# Editing an antibody Fv against a Poeciliinae pyrin domain

The surface this antibody covers is mostly helical, with short loop segments running through it. It mixes acidic and basic side chains with exposed backbone groups, and two aromatic rings lie to one side. It belongs to a pyrin domain-containing protein from Poeciliinae.

Target sequence: VGISGEEGREELLLDSLEQLNRDEFQTFKWYLQQHELEGHRSIPTSYLEQAERTKTVSKMIENYTEDVAVTVAVTILKKQQRNDLAQKLSNAHPGDYAIT

Starting Fv: VH: DVQLQESGPSLVKPSQTLSLTCSVTGDSVSSDDWSWIRKFPGNRLEYMGYVNYRGSTYYNPSLKSRISITRDTSKNQYYLDLNSVTTEDTATYYCANGNLEYWGQGTLVTVSA VL: DIVLTQSPATLSVTPGNSVSLSCRASQSVPMFLHWYQQKSHESPRLLIKYTSKSASGIPSRFSGSGSGTDFTLSINSVETEDFGMYFCQQSTISPYTFGGGTKLEIK

Backbone model:
Amino acid sequence: VGISGEEGREELLLDSLEQLNRDEFQTFKWYLQQHELEGHRSIPTSYLEQAERTKTVSKMIENYTEDVAVTVAVTILKKQQRNDLAQKLSNAHPGDYAIT
Amino acid sequence: DVQLQESGPSLVKPSQTLSLTCSVTGDSVSSDDWSWIRKFPGNRLEYMGYVNYRGSTYYNPSLKSRISITRDTSKNQYYLDLNSVTTEDTATYYCANGNLEYWGQGTLVTVSA
Amino acid sequence: DIVLTQSPATLSVTPGNSVSLSCRASQSVPMFLHWYQQKSHESPRLLIKYTSKSASGIPSRFSGSGSGTDFTLSINSVETEDFGMYFCQQSTISPYTFGGGTKLEIK
């Protein structure tokens, strides 16, 4: 069962990150600062260095906007082979996660 | 300082459920992530899964839904249940915190008829 | 799963000499690589996290390095208390996996 609506995207992202343990969250942030997406700047390392999960979500949304931020999160979770979380997130926010 | 200690049976019969307890002192179970790891004969280590600070779980796919990890914050304990064991589950079982910095002493569990 | 291959399987060394232990990952992906020591009848002890960051209380003679798929644990001037097993572990890709270990023994 998914969440809909604008406020739901922040909650979906936060819920996904809160299911990670601490090491997985550090790995997520590492992939996030490395992430390149055409038409968007990468998030500066200094914004993420000491960021908790809530601040990380805020920075993703500021940098990418809500829908793109969800797509980025799904991509990173797949890179970590947390396909369980990637699938859960993509089911709750349908979009085009399979373009390559 | 944080200390972890495994407890439970040392001998389990095939097809039964292996149930272990990890008792945590020096920190609250609710403030960290908590893992189970096992070491097979021959020094092979396997990460089994975790329950995180929010109570969310992750399980190694190799355990095929046989595994359950739960916690009880009022007792400051967390638990491993491994269903339908076979002799291949004979191992030393360790509890550890999320970044694997603090480990219990380990408990040998033998699965034998 | 990412396979971590440690070499050599056994390394004999005279105390005072320096050694390097190798961990090679099966995939060329960025990874968070950690090192553990396990002595006989003891639990694993975290030595190095995130490739090169020493864990709390770890002597400075232990250091880690590497990138890509190749990682090294270095022990400068091995002491008698250093003998035992050494394992690498990755946390980049779930499930976390461990190497097969290197036994460090007295020559």

Every structure and every change in binding described here is a computational prediction, and none has been checked by experiment. Numbering is sequential along each chain and follows no antibody scheme. Binder residues carry a VH or VL label, and unlabelled residues belong to the target.

In the starting model, VH covers the stretch from E18 to E24, including the loop residues L20 and N21, and also reaches R53 and R82. VL meets D23 and E24, the helical face bearing T27, W30 and Y31, and the segment from Q80 to R82. Each mutant is made from, and compared with, the best design so far, called the template.

## VL M31I + VL T92A

The mutant carrying VL M31I + VL T92A ranks better than the starting design. In CDR-L1, VL M31 has no stable contact, while its isoleucine replacement grazes W30. In CDR-L3, VL T92 rests against Y31, and the smaller alanine only brushes T27, Y31 and Q80.

A compact hydrophobic side chain may suit the indole of W30, but such faint contacts explain little, and neither edit can take the credit alone. Both enter the template.

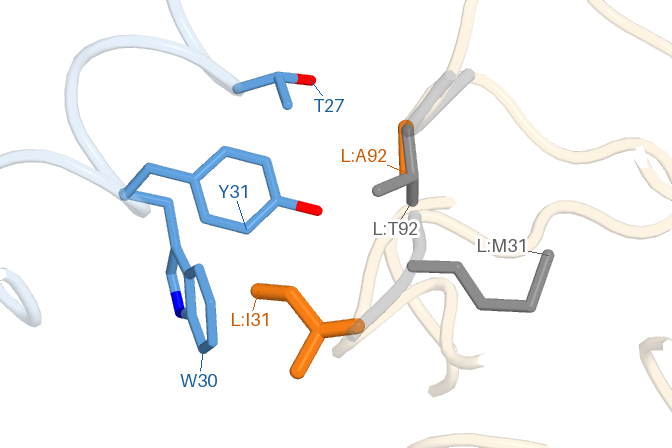
VL M31I and VL T92A near T27, W30 and Y31, with old side chains in gray, new ones in orange and target residues in blue. In every panel, a dashed line is a polar contact in that particular model; a bond that most other predictions lack is treated as absent in the text.

## VH D33L + VL P30I

Together, VH D33L + VL P30I are predicted to be very harmful. In the template, VH D33 of CDR-H1 lies against N21 and hydrogen-bonds to the R22 backbone, while VL P30 of CDR-L1 rests on W30. The mutant cannot be placed reliably on the target, so its contacts are unknown.

Leucine cannot make the aspartate's hydrogen bond, and replacing proline may loosen CDR-L1. Either edit could be responsible.

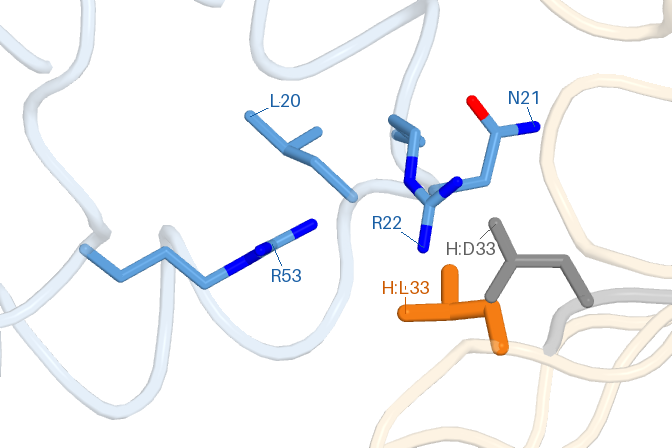
VH D33L beside target residues L20, N21, R22 and R53.

## VH N52Y

VH N52Y ranks far below the template. The asparagine, in CDR-H2, hydrogen-bonds to the backbone of E18 and L20, where a helix gives way to a loop. Backbone groups are often exposed at helix ends, and a short amide is a good partner for them.

With tyrosine, no dependable binding pose emerges. The ring probably cannot reproduce that close polar fit.

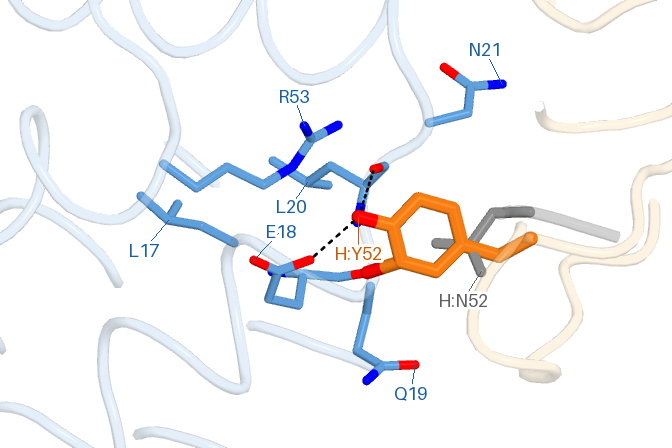
VH N52Y beside target residues L17 through N21 and R53.

## VH D33Y

With VH D33Y, the Fv is expected to be a much weaker binder. The aspartate's fit against N21 and its bond to the R22 backbone give way to an uncertain pose.

This time the position is edited alone, so it evidently matters in its own right. Leucine and tyrosine are both larger than aspartate and lack its carboxylate, which suggests a need for a short hydrogen-bond acceptor.

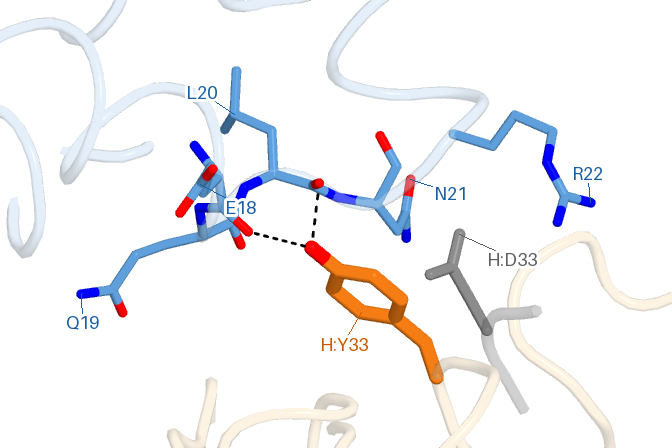
VH D33Y beside target residues E18 through R22.

## VH N52W + VL Y96N

The pair VH N52W + VL Y96N ranks much worse. The tryptophan keeps a hydrogen bond to the E18 backbone and lies across Q19, L20 and N21, but gives up the bond to L20. In CDR-L3, VL Y96 bonds to N21 and presses on E24, whereas the shorter asparagine holds no lasting contact.

The neighbours change too. VH D33 trades its bond to the R22 backbone for one to N21, VH Y50 loses its bond to the N21 backbone, and VH Y53 leaves R53. As with tyrosine, a large ring at VH 52 may disturb the polar network, though the VL edit could contribute as well.

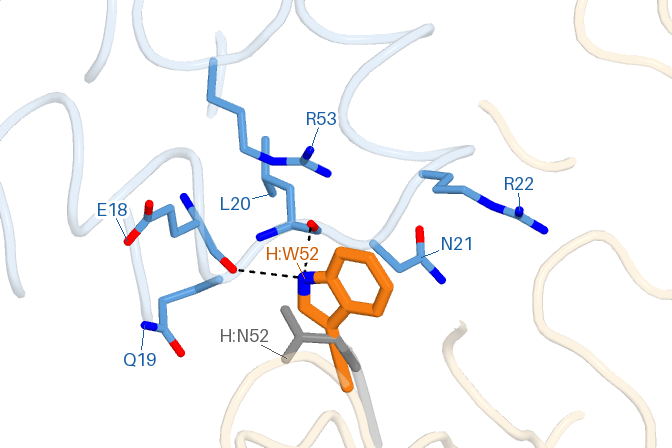
VH N52W beside target residues E18 through R22 and R53.

## VL I93V

VL I93V is predicted to be harmless, with no clear gain. Isoleucine at this CDR-L3 position leans on Q81, and valine leans on both Q80 and Q81. Nearby, VL Y96 loses its packing against E24.

Both side chains are branched and nonpolar, so the extra carbon of isoleucine seems dispensable. The template keeps VL I93.

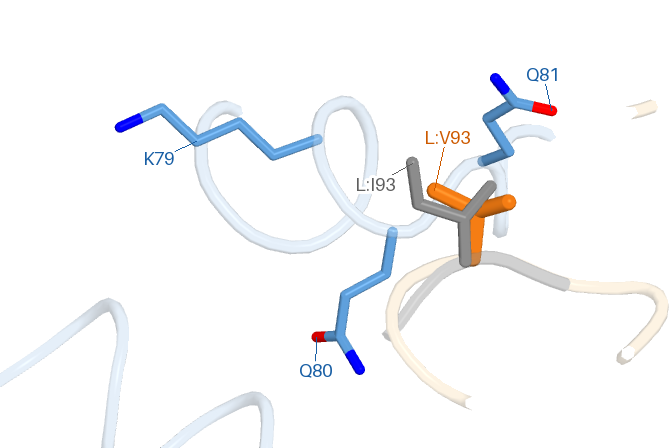
VL I93V beside target residues K79, Q80 and Q81.

## VH N99S

The ranking hardly moves with VH N99S. This CDR-H3 asparagine only skims R22 and D23, and serine skims D23 alone. Exchanging small polar side chains probably matters little where contact is so light, and the edit is not kept.

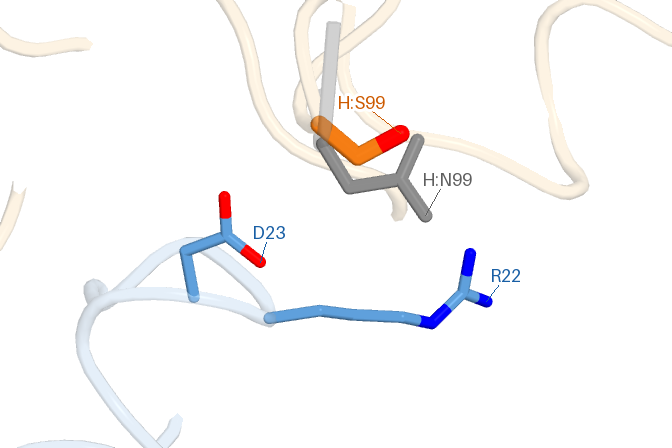
VH N99S beside target residues R22 and D23.

## VH D32S

The VH D32S mutant is expected to be a weaker binder. In CDR-H1, VH D32 forms a salt bridge with R22. Serine is shorter and uncharged, and makes no persistent contact. Losing the charge pair is the likely cost, so the aspartate stays.

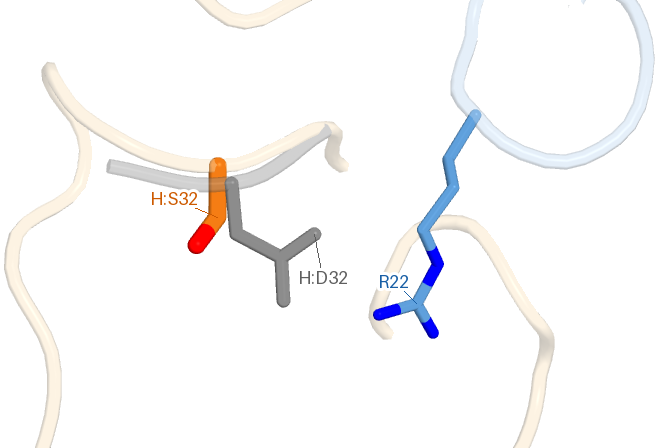
VH D32S beside target residue R22.

## VH Y58E

Prediction marks VH Y58E as very harmful. The CDR-H2 tyrosine packs against R82, and the glutamate mutant has no trustworthy pose.

An acid might look like a natural partner for arginine, but an aromatic ring offers a broad face for its flat, charged head and its aliphatic stem. Glutamate removes that face and may also be repelled by nearby E24 and D84.

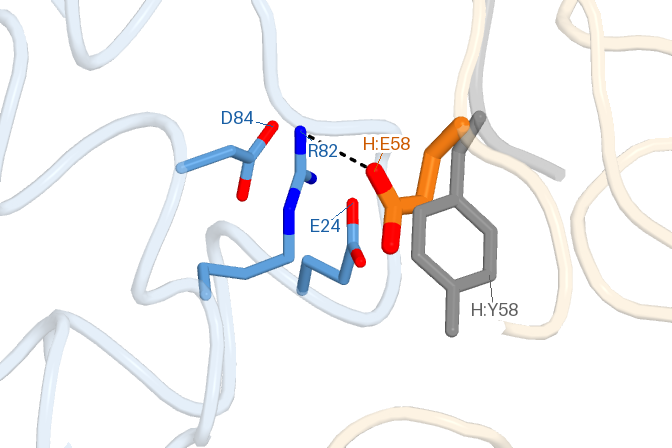
VH Y58E beside target residues E24, R82 and D84.

## VL A92P

VL A92P ranks better than the template. Where alanine only brushes T27, Y31 and Q80, proline sits against D23, E24 and T27.

The change spreads through the interface. VH N52 gains packing on N21, VL F32 reaches Y31, and the framework residue VL K49 forms a salt bridge with D23. Meanwhile, hydrogen bonds disappear between VL Y50 and D23, the VL S91 backbone and T27, and VL S94 and E24.

Proline restricts the backbone and may hold CDR-L3 in a shape that fits this helix closely enough to outweigh those losses. VL P92 joins the template.

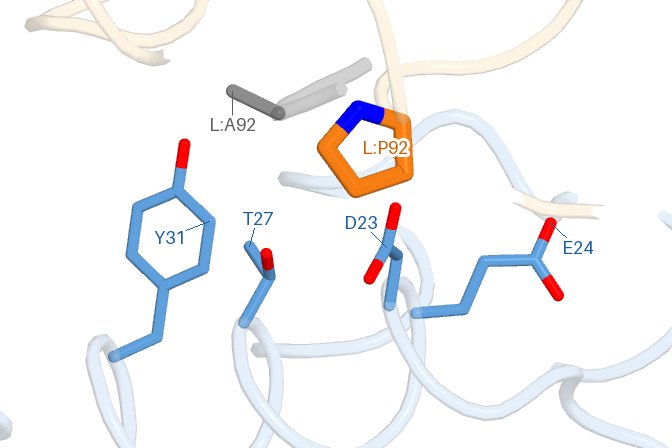
VL A92P beside target residues D23, E24, T27 and Y31.

## VL F32N + VL S94T

Combining VL F32N + VL S94T gives a mutant expected to bind far more weakly. VL F32 in CDR-L1 covers T27, W30 and Y31, and asparagine loses hold of that whole patch. In CDR-L3, threonine preserves the serine's backbone-to-backbone bond with Q80 and its packing on R82, and adds a bond to the Q81 backbone. The VL K49 salt bridge to D23 is lost.

The contacts point toward the missing phenyl ring, a good match for an aromatic patch, but neither edit is tested alone.

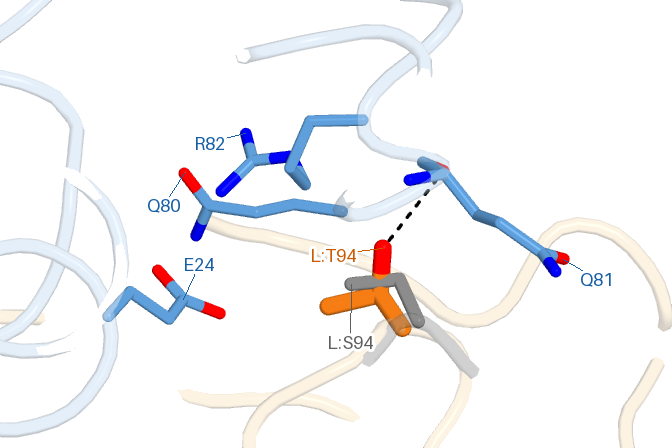
VL S94T beside target residues E24, Q80, Q81 and R82.

## VL F32M + VL P92Y

VL F32M + VL P92Y also ranks far worse. The template's phenylalanine covers T27, W30 and Y31, and its proline meets D23, E24 and T27. With both replaced, the model finds no convincing pose.

Methionine is hydrophobic but lacks a flat ring, while tyrosine adds bulk and removes proline's constraint. Their separate effects cannot be told apart.

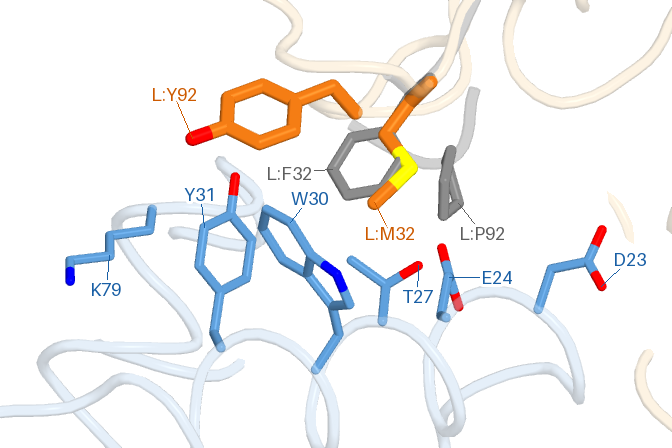
VL P92Y and VL F32M, laid onto the template's pose, beside D23, E24, T27, W30, Y31 and K79.

## VH Y53P + VL K49I

The edits VH Y53P + VL K49I are predicted to be harmful. VH Y53 in CDR-H2 both packs against R53 and hydrogen-bonds to it, and VL K49 pairs with D23. Neither replacement keeps a stable contact. VH R54 also switches its salt bridge from E18 to D15.

Each edit removes a partner for a charged target residue, and proline may reshape CDR-H2, so either could account for the decline.

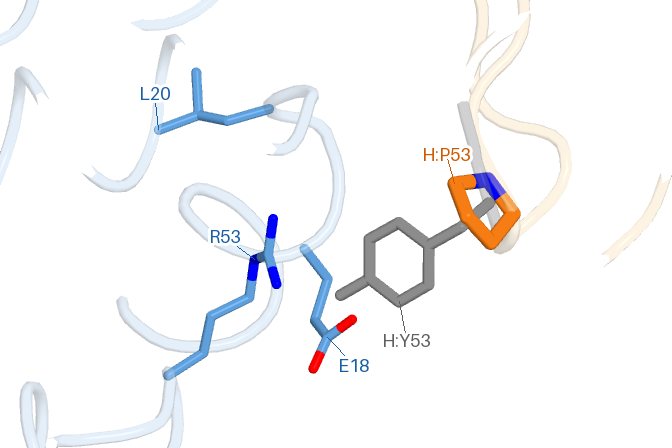
VH Y53P beside target residues E18, L20 and R53.

## VL Y50D

With VL Y50D, the design is expected to be a stronger binder. This CDR-L2 tyrosine has only grazed D23 since VL P92 arrived, and the aspartate makes no lasting contact with the target.

The contacts do not explain the gain, and an acid near D23 is hardly an obvious match. The edit is carried into the template.

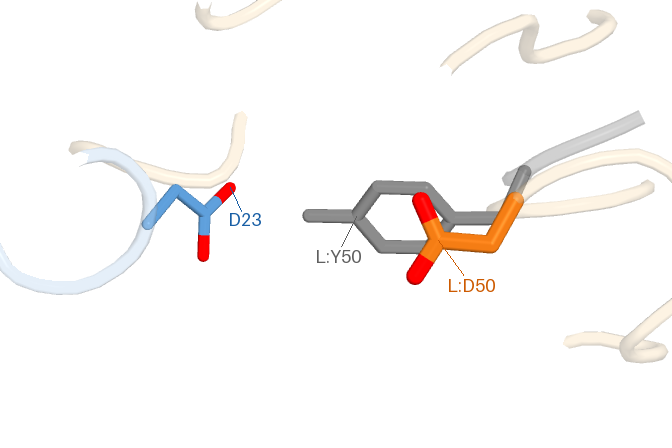
VL Y50D beside target residue D23.

## VH N99T + VL Y96W

VH N99T + VL Y96W ranks about level with the template. Threonine packs on D23, where asparagine only skims R22 and D23. Tryptophan gives up the tyrosine's hydrogen bond to N21 and instead lies against N21 and D23.

VL S94 regains its bond to E24, but packing is lost between VH N52 and N21, VL F32 and Y31, and VL P92 and D23. Gains and losses may roughly cancel, and neither edit is kept.

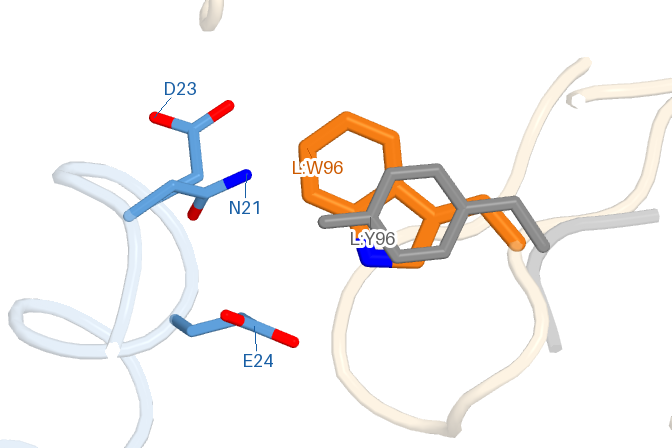
VL Y96W beside target residues N21, D23 and E24.

## VL P92L

The VL P92L mutant falls far below the template in rank. Leucine leaves the proline's place against D23, E24 and T27 and packs on Y31, much as the original threonine does. Hydrogen bonds return from the VL S91 backbone to T27 and from VL S94 to E24. However, VH N52 loses its packing on N21, VH Y53 its bond to R53, and VL F32 its contact with Y31.

This largely reverses the rearrangement seen with proline. It suggests that compact shape and backbone constraint matter more here than hydrophobicity or the recovered bonds.

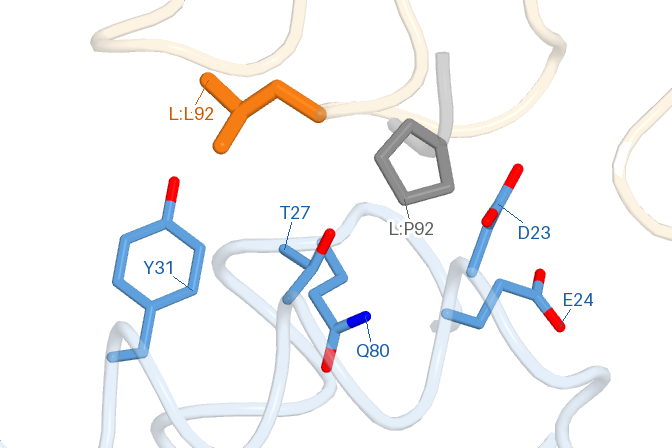
VL P92L beside target residues D23, E24, T27, Y31 and Q80.

## The final design

The best design carries VL M31I + VL Y50D + VL T92P, the last reached by way of alanine. It ranks far better than the start, and its interface is predicted with confidence. VL I31 now packs on W30, and VH is unchanged in sequence.

Final Fv: VH: DVQLQESGPSLVKPSQTLSLTCSVTGDSVSSDDWSWIRKFPGNRLEYMGYVNYRGSTYYNPSLKSRISITRDTSKNQYYLDLNSVTTEDTATYYCANGNLEYWGQGTLVTVSA VL: DIVLTQSPATLSVTPGNSVSLSCRASQSVPIFLHWYQQKSHESPRLLIKDTSKSASGIPSRFSGSGSGTDFTLSINSVETEDFGMYFCQQSPISPYTFGGGTKLEIK

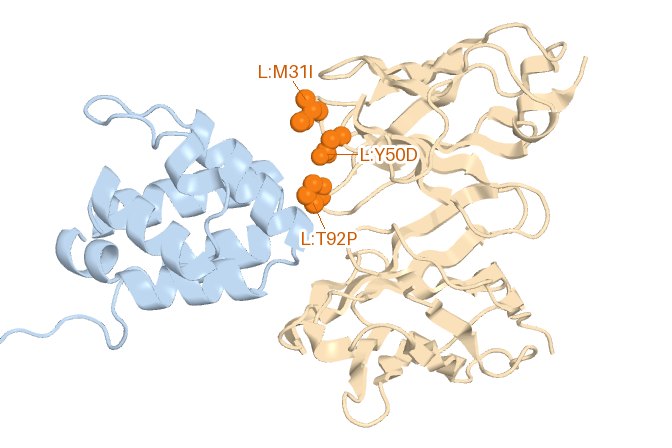
The final complex, with the target in pale blue, the binder in pale orange and side chains that differ from the start as orange spheres.

## What this target wants from a binder

Along E18 to R22, the predictions favor short polar side chains that bond to the backbone, namely VH D33 and VH N52. The target's arginines take different partners: an acid at VH D32 for R22, and aromatic rings at VH Y58 for R82 and probably VH Y53 for R53. VH Y50 bonds to Q19, N21, E24 and R82, while VH R54 and VL K49 pair with E18 and D23, although none of these is edited alone.

On the helix bearing T27, W30 and Y31, the models favor proline at VL 92, alongside nonpolar packing from VL P30, VL I31 and VL F32. Aspartate is preferred to tyrosine at VL 50 in this setting, for unclear reasons. VL 93 and VH 99 tolerate conservative changes, and VL 96 accepts tryptophan, at least together with VH N99T.

The predictions argue against bulky side chains at VH 33, VH 52 and VL 92, removing the charge at VH 32, and putting an acid at VH 58. Replacing the ring at VL 32 also looks risky, though that evidence comes only from paired edits.